The target, a subunit of a eukaryotic SCF E3 ubiquitin ligase complex, posed a problem of mixed chemistry. Its site was a largely helical surface where aliphatic and aromatic side chains lay among charged residues and stretches of loop. A binder had to cover the greasy parts without stranding polar groups away from water.

Target sequence: MVRLCSSDNKEFVVDNDIAERSILIKNMLGDLGDSEATIPLPKVSGAILSKIIEYMTYHRNDPPASDDDTVTDITAWDSEFIKLDQGTLFEIILAANYMDIKSLLDLGCKHVADMIKGKSVEELRTLFSIENDFTPEEEERIRKENSWLE

Starting design, a 70-residue minibinder with three helices: SSKEERKEYLKTLFKILSRAFRILIKEGDEDDEDDEEDIEQTLQNIIKAFEHLMDGEDFIEFIDEVLRRR

Predicted structure:
């Protein structure tokens, strides 16, 4: 059993095989040995950590985590799990990167990739809540500056 | 300030977008020119959507991350 503590001081007790889906936690357990110390996760809120534990629990029997592995199949469960509001999705992605859970990071980023594919400039601004406060002169200037990207 | 909050949001967003584009490029079929065109058009549209909000360093870092696959 591994004890985890979120940024807002919520504690979770998780089986070792589940927790070690996170390479961060796996490495910390290796460094701590059989210590009963609680593993602090200061970059992850309790709400987000709860969802990440749900993901790791579902995937507890997956092949061992590896930096070289790619997610080859996205299950129906994964697809439903990642249907999150944008804010929660971003927090999951950031937490997966921090905790070094590559399959979850890739799942989240694949979802973002699907969200942005085929979108116009204005659709992207709406999707990411970016206000267009440009004057007509500013828009023309930006259009000219953007030409160097070709 | 709201400008500083926007800058933090954009930094986070660009890290995510860089990874998303690397997934798109990795999953793209090398023999499918339509996939390459769609990915490049999506990249151009992202750049246009955010261009006045990007710090020069953040913008160069984003492009470097997306293109280093080459």
């Amino acid at each position: 059993m591994v004890r985890l503590c979120s940024s807002d001081n919520k504690e979770f007790v998780v089986d070792n095989d589940i927790a070690e889906r996170s390479i961060l936690i796996k490495n910390m357990l290796g460094d701590l040995g059989d210590s009963e110390a609680t593993i602090p996760l200061p970059k992850v809120s309790g709400a987000i950590l709860s969802k990440i534990i749900e993901y790791m629990t579902y995937h507890r029997n997956d092949p061992p985590a590896s930096d070289d592995d790619t997610v080859t199949d996205i299950t129906a469960w994964d697809s439903e799990f990642i249907k999150l509001d944008q804010g929660t999705l971003f927090e999951i992605i950031l937490a997966a990167n921090y905790m070094d859970i590559k399959s979850l990071l890739d799942l989240g980023c694949k979802h973002v990739a699907d969200m942005i594919k085929g979108k116009s400039v204005e659709e992207l601004r709406t999707l990411f809540s970016i206000e267009n406060d440009f004057t007509p002169e500013e828009e023309e200037r930006i259009r000219k500056e953007n030409s160097w990207l070709e | 300030s709201s400008k500083e909050e926007r800058k933090e949001y954009l930094k986070t967003l660009f890290k995510i977008l860089s990874r998303a584009f690397r997934i798109l490029i990795k999953e793209g079929d090398e023999d499918d020119e339509d996939d390459e065109e769609d990915i490049e058009q999506t990249l151009q549209n992202i750049i246009k959507a955010f261009e006045h909000l990007m710090d020069g360093e953040d913008f160069i870092e984003f492009i470097d991350e997306v293109l280093r696959r080459r």

All structures and binding outcomes here were predicted by computer, and none was measured. Each round mutated the reference, meaning the best binder so far. Below, residues numbered under 70 belong to the binder and the rest to the target.

Round 1 combined L13A in helix 1 with E51I in helix 2. L13 had rested against target F90 and F128, while E51 only grazed I142, R143 and N146. Predicted binding was weaker. A13 kept F128 but no longer reached F90, and I51 lay against N146. Shortening the leucine may have left a gap between the aromatic rings, though the two effects could not be separated.

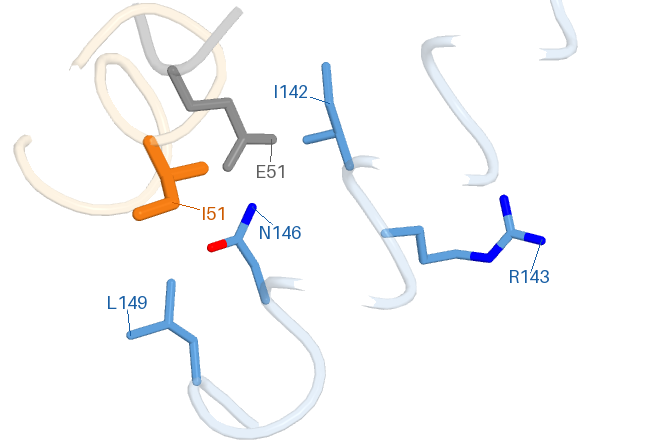
E51I near target I142, R143, N146 and L149, with the old side chain gray, the new one orange and target residues blue. Throughout, dashed lines are the polar contacts of just the one model drawn; some don't hold up in repeat predictions, and the text doesn't count them.

Round 2 made A49S in helix 2, where the alanine's backbone had hydrogen-bonded to target R125. The mutation was predicted to impair binding severely. No reliable pose emerged, so new contacts could not be read. Serine has the same backbone, which suggested that its hydroxyl was poorly tolerated near the nonpolar target residues V121 and L124.

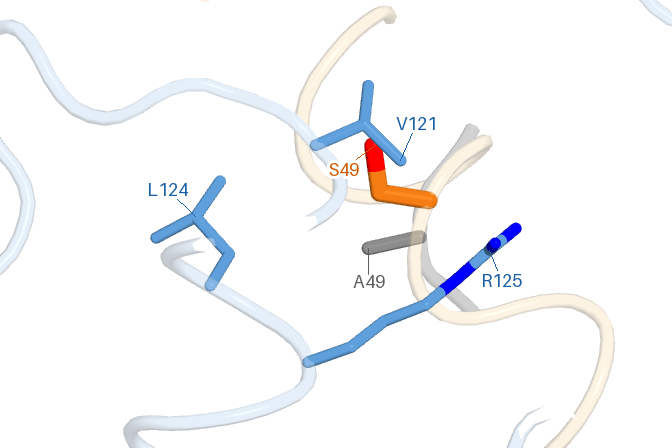
A49S laid onto the earlier design's pose, with target V121, L124 and R125.

In round 3, A20I enlarged a helix 1 residue that had sat against target V112 and A113. It was expected to hurt, and the binder could not be placed with confidence. One plausible reading was that the helix approached the target too closely here to admit a branched side chain.

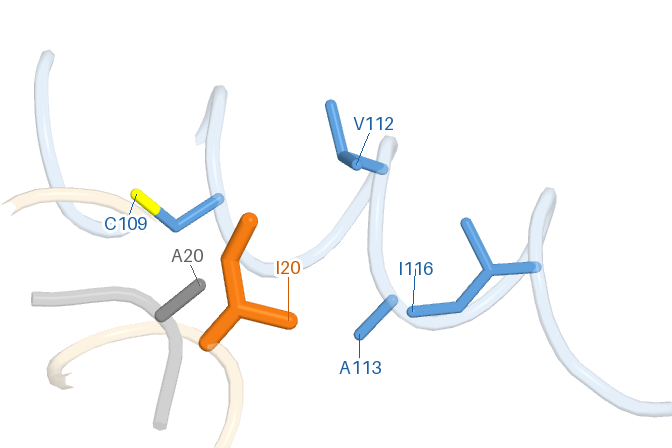
A20I with target C109, V112, A113 and I116.

Round 4 paired T42W and L53Y, both in helix 2. T42 had touched target I116, and L53 had touched I130. The modelled interface improved, and this design became the reference. W42 lay across K117 and G118, while Y53 kept I130 and hydrogen-bonded to D133 and the backbone of E131. Broad rings, one with a polar tip, probably suited these loop edges, but neither mutation could be credited alone. Binder Y9 meanwhile traded its contacts with Q86, F90 and F128 for one with L94.

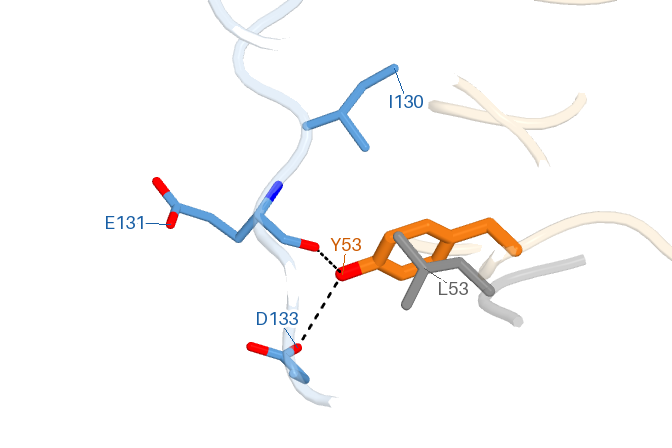
L53Y with target I130, E131 and D133.

Round 5 introduced K15F at a helix 1 position that had made no lasting contact with the target. Predicted binding was stronger, and the mutation was carried forward. F15 settled against target L94 and N97, and binder Y9 recovered its earlier partners. The ring likely extended the hydrophobic face of the helix over surface that the flexible, charged lysine had left unused.

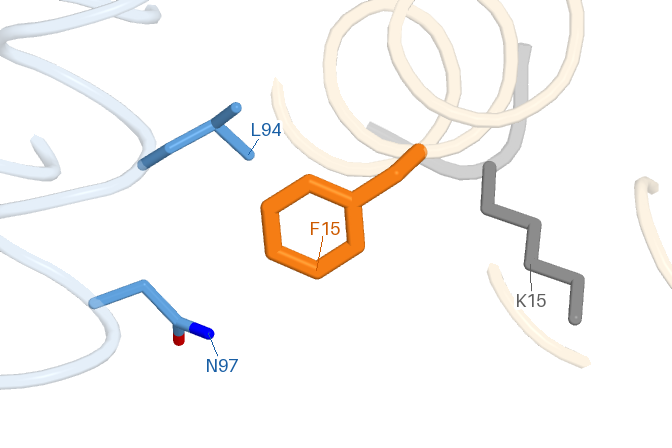
K15F with target L94 and N97.

Round 6 tested L24V in helix 1, where the leucine had leaned on target A113 and K117. The modelled interface deteriorated sharply. V24 only brushed A113 and lost K117. Valine was apparently too short to span the gap, and its branching close to the backbone also suits a helix less well.

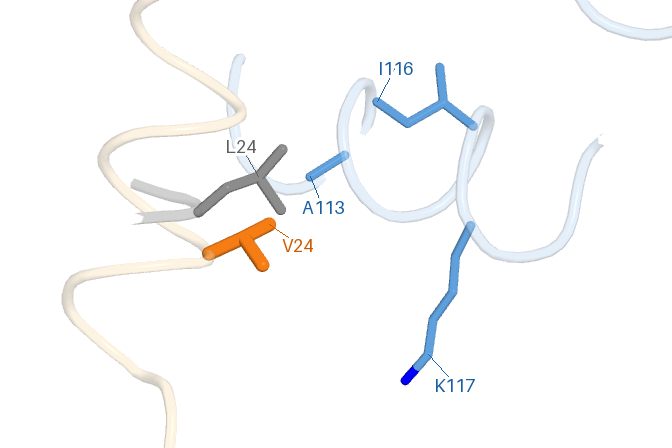
L24V with target A113, I116 and K117.

Round 7 reversed a charge with E51K. In the reference, E51 formed a salt bridge with target R125 and a backbone hydrogen bond with N146. Predicted binding was essentially unchanged, so the mutation was not kept. K51 had no persistent partner, suggesting that the salt bridge was worth little, although new contacts from binder Y9, L10 and I46 may have offset its loss.

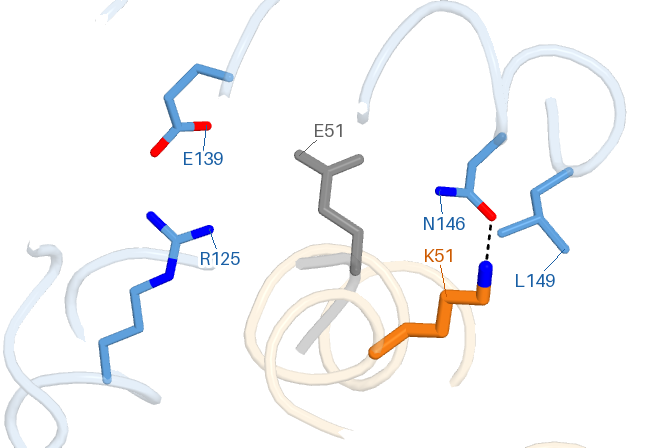
E51K with target R125, E139, N146 and L149.

In round 8, F50D replaced a helix 2 ring that had nestled against target F128 and I130. The mutation was predicted to impair binding. D50 engaged neither residue, and the binder shifted, with N45 losing its hold on target K119 and V121. A small carboxylate was presumably a poor substitute for a ring on this nonpolar patch.

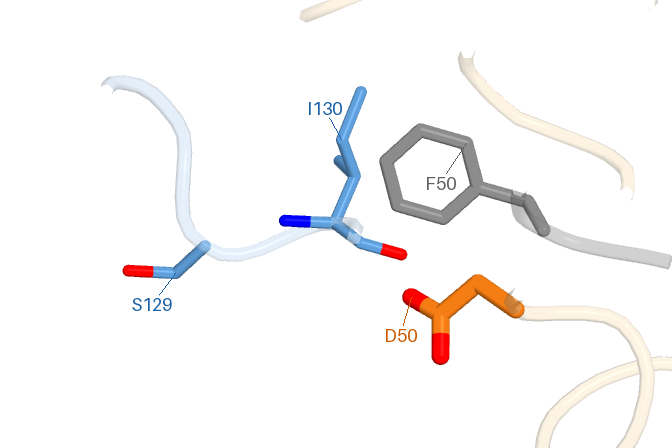
F50D near target S129 and I130, with the old binder laid onto the new pose.

Round 9 combined L13Y and N45Y. L13 had contacted target F90 and F128, while N45, in helix 2, had touched V121 and hydrogen-bonded to the K119 backbone. Predicted binding was much weaker. Y13 kept both rings and added I130 and a hydrogen bond to the F128 backbone, whereas Y45 left its old partners for R125 and F134 as the pose moved. The added bulk may have pushed the binder out of register, but either tyrosine could have been responsible.

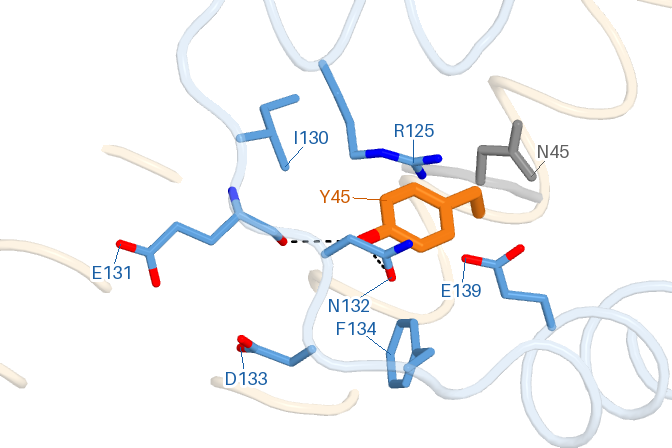
N45Y near target R125, I130, D133 and F134, with the old binder laid onto the new pose.

Round 10 made R19N in helix 1, where the arginine had lain along target L105 and C109. It was expected neither to help nor to hurt, and the reference stood. N19 retained C109 alone, so the length and charge of arginine seemed dispensable here.

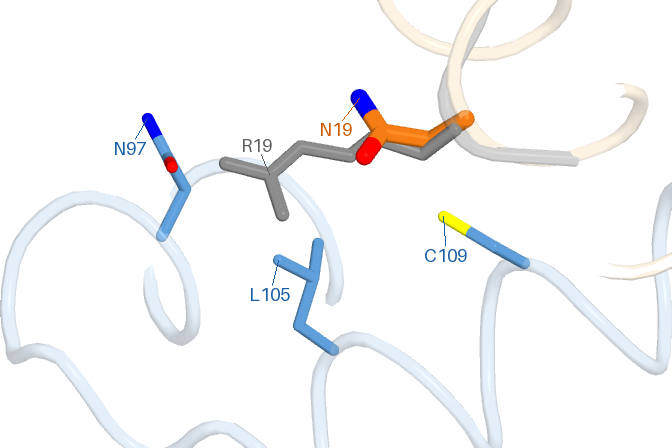
R19N with target N97, L105 and C109.

Round 11 joined L13A to K48V. L13 had bridged target F90 and F128. K48, in helix 2, had touched V121 and hydrogen-bonded through its backbone to R125, with its charge close to that of R143. The modelled interface deteriorated. V48 preserved both contacts and removed the like-charge pairing, while A13 again lost F90 and the E51 salt bridge disappeared. The parallel with round 1 cast suspicion on L13A, though it was never tested alone.

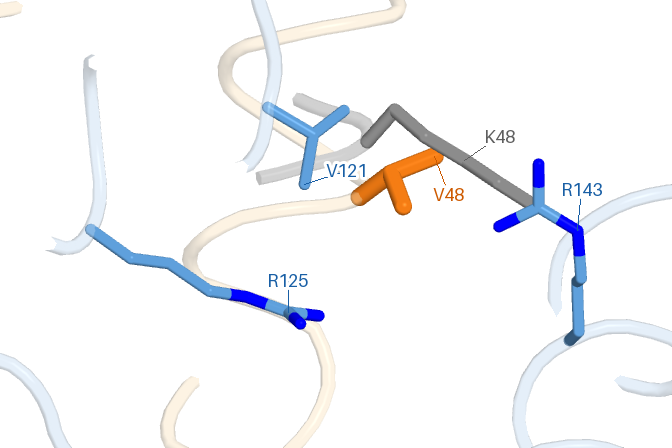
K48V with target V121, R125 and R143.

In round 12, D29E lengthened an acidic helix 1 side chain that had no regular target partner. Predicted binding stayed about the same, and the mutation was set aside. E29 also stayed clear of the target, and a new salt bridge between binder K48 and target E150 brought no evident benefit.

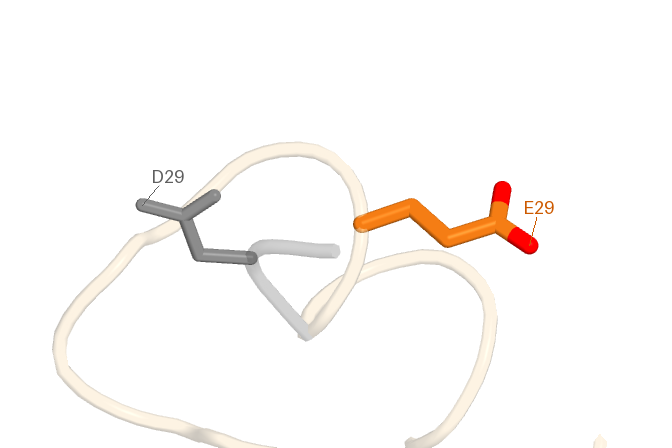
D29E with the old binder laid onto the new pose and no target residue near enough to draw.

Round 13 tried W42Y, where the tryptophan had covered target K117 and G118. The modelled interface held steady, and the reference kept W42. Y42 touched K117 but not G118, which suggested that a smaller aromatic ring could serve about as well.

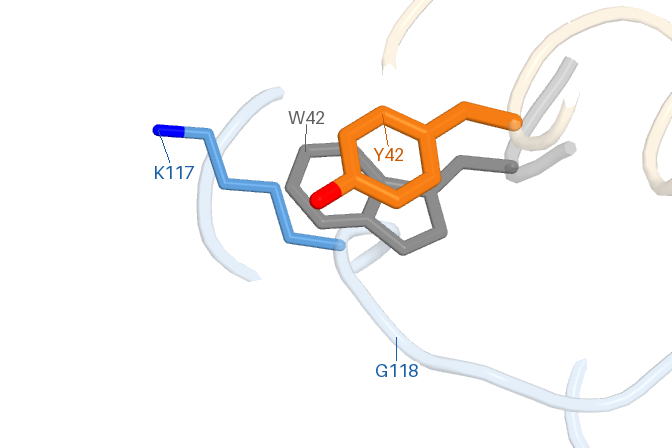
W42Y with target K117 and G118.

Round 14 made F50W, enlarging the ring that had sat against target F128 and I130. It was expected to hurt badly. W50 reached only I130, and the binder moved, again breaking the contacts of N45 with target K119 and V121. Aromatic character alone was evidently insufficient, and the larger indole probably did not fit.

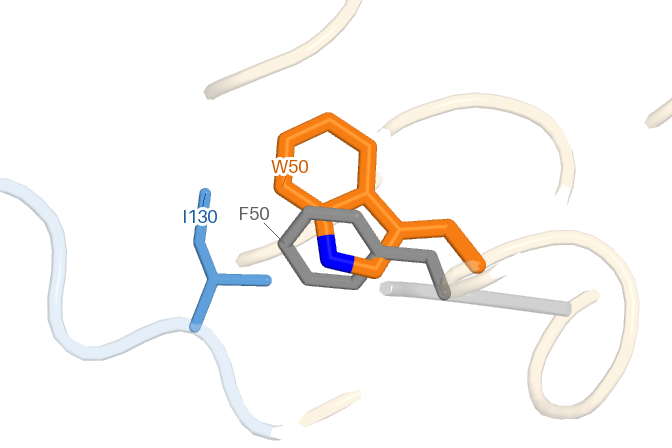
F50W near target I130, with the old binder laid onto the new pose.

Round 15 introduced D34V in the binder's acidic loop, where the aspartate had made no consistent target contact. The mutation was predicted to improve binding and joined the reference. V34 made no such contact either. Elsewhere, binder I23 gained target A113 and L24 gained I116, while F21 lost I116 and E51 lost its salt bridge. Removing a charge may have altered how the loop positioned the helices, but the contacts did not clearly explain the result.

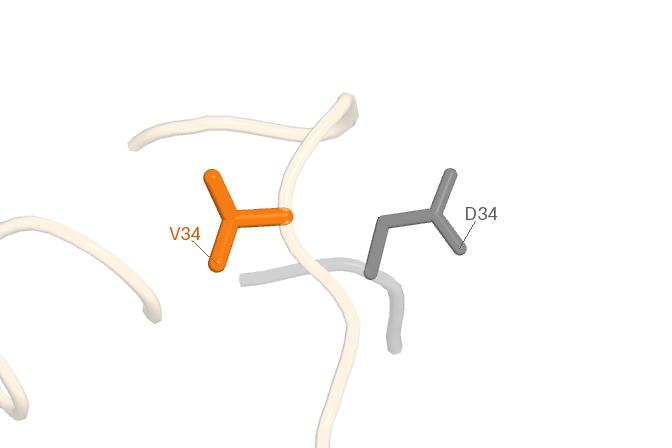
D34V, with no target residue near enough to draw.

In round 16, V66A trimmed a helix 3 residue that had not engaged the target. Predicted binding was weaker. A66 likewise stayed off the interface, while binder I23 lost target A113 and salt bridges appeared at E27 and E51. The valine may have supported the binder's own fold, an indirect effect that these contacts could not establish.

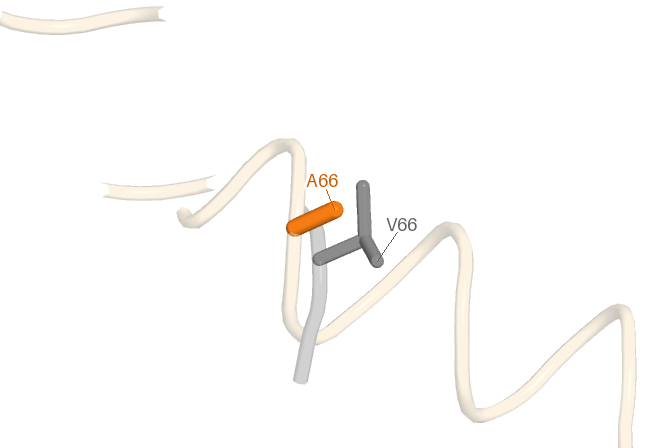
V66A, with no target residue near enough to draw.

Round 17 tested D31T, at another loop position without a stable target partner. Predicted binding hardly moved, and the mutation was dropped. T31 found no partner either, and contacts elsewhere were reshuffled. Removing an acid from this loop thus did not seem to be sufficient in itself.

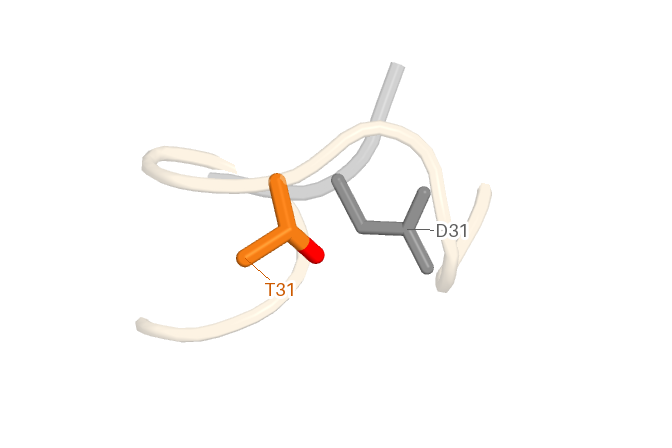
D31T with the old binder laid onto the new pose and no target residue near enough to draw.

Round 18 combined E5A in helix 1 with V66A; neither original residue had held on to the target. The pair was expected to hurt. Neither alanine made lasting contact, and binder R19, I23 and A49 lost target C109, A113 and L124, respectively. V66A had been unfavorable alone and could account for the outcome, leaving the role of E5A uncertain.

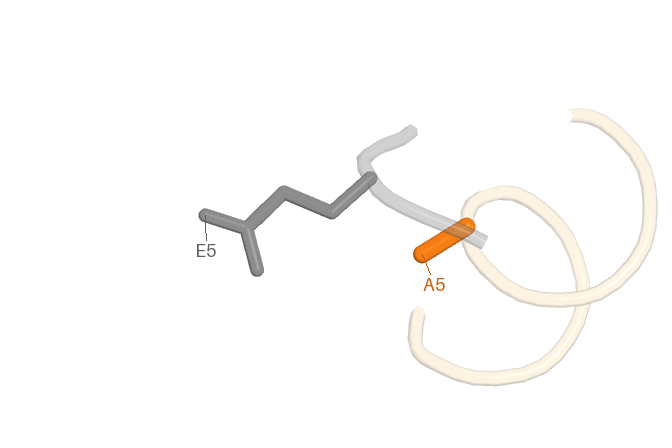
E5A, with no target residue near enough to draw.

Round 19 made F50I, exchanging the ring on target F128 and I130 for a branched aliphatic group. The modelled interface deteriorated greatly. I50 held neither partner, and the pose shifted, separating binder E27 from target K110 and W42 from K117. Taken with aspartate and tryptophan, this suggested that the position needed the particular size and flat shape of phenylalanine, beyond hydrophobicity alone.

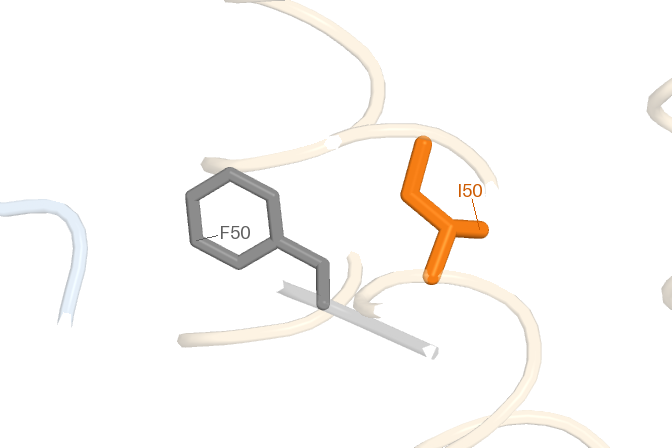
F50I with the old binder laid onto the new pose and no target residue near enough to draw.

The best design overall was the reference from round 15, carrying K15F, D34V, T42W and L53Y. Its interface was modelled with confidence, and its predicted binding was far stronger than that of the starting design.

Final sequence: SSKEERKEYLKTLFFILSRAFRILIKEGDEDDEVDEEDIEQWLQNIIKAFEHYMDGEDFIEFIDEVLRRR

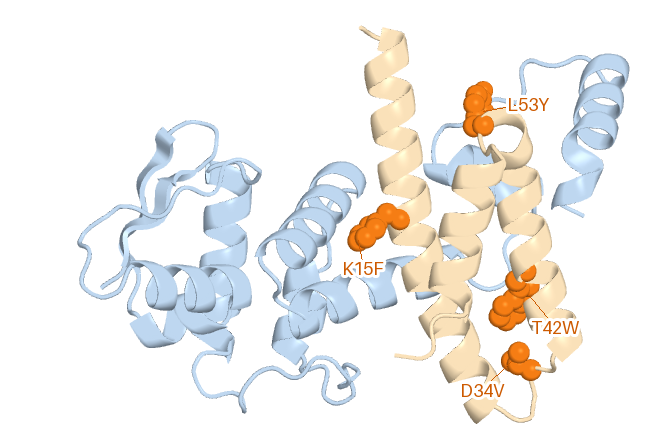
The whole final complex, with the target pale blue, the binder pale orange and side chains that differ from the start as orange spheres.

For this target, the predictions favored a closely fitted hydrophobic face built from two helices. On helix 1, that meant phenylalanine at 15 against target L94 and N97, a small alanine at 20 against V112 and A113, and the reach of leucine at 24 toward A113, I116 and K117. Leucine at 13 also appeared preferable, on the evidence of paired mutations only. Binder Y9, T12, I16, L17 and I23 completed this face but were never varied.

On helix 2, the predictions favored alanine at 49 against target V121 and L124, and phenylalanine at 50 against F128 and I130. Aromatic residues at 42 and 53 were favored as a pair, with tryptophan or tyrosine serving at 42. The hydrogen bonds of Y53 did not persist in the final model, although its contact with I130 did. N45 was worth retaining for its bond to the K119 backbone, though its role was not isolated. The charges at 19 and 51 appeared negotiable, while valines at 34 and 66 were favored without touching the target. The changes to avoid were added bulk at 20, a hydroxyl at 49, shorter side chains at 24 or 66, and any of the tested replacements for F50.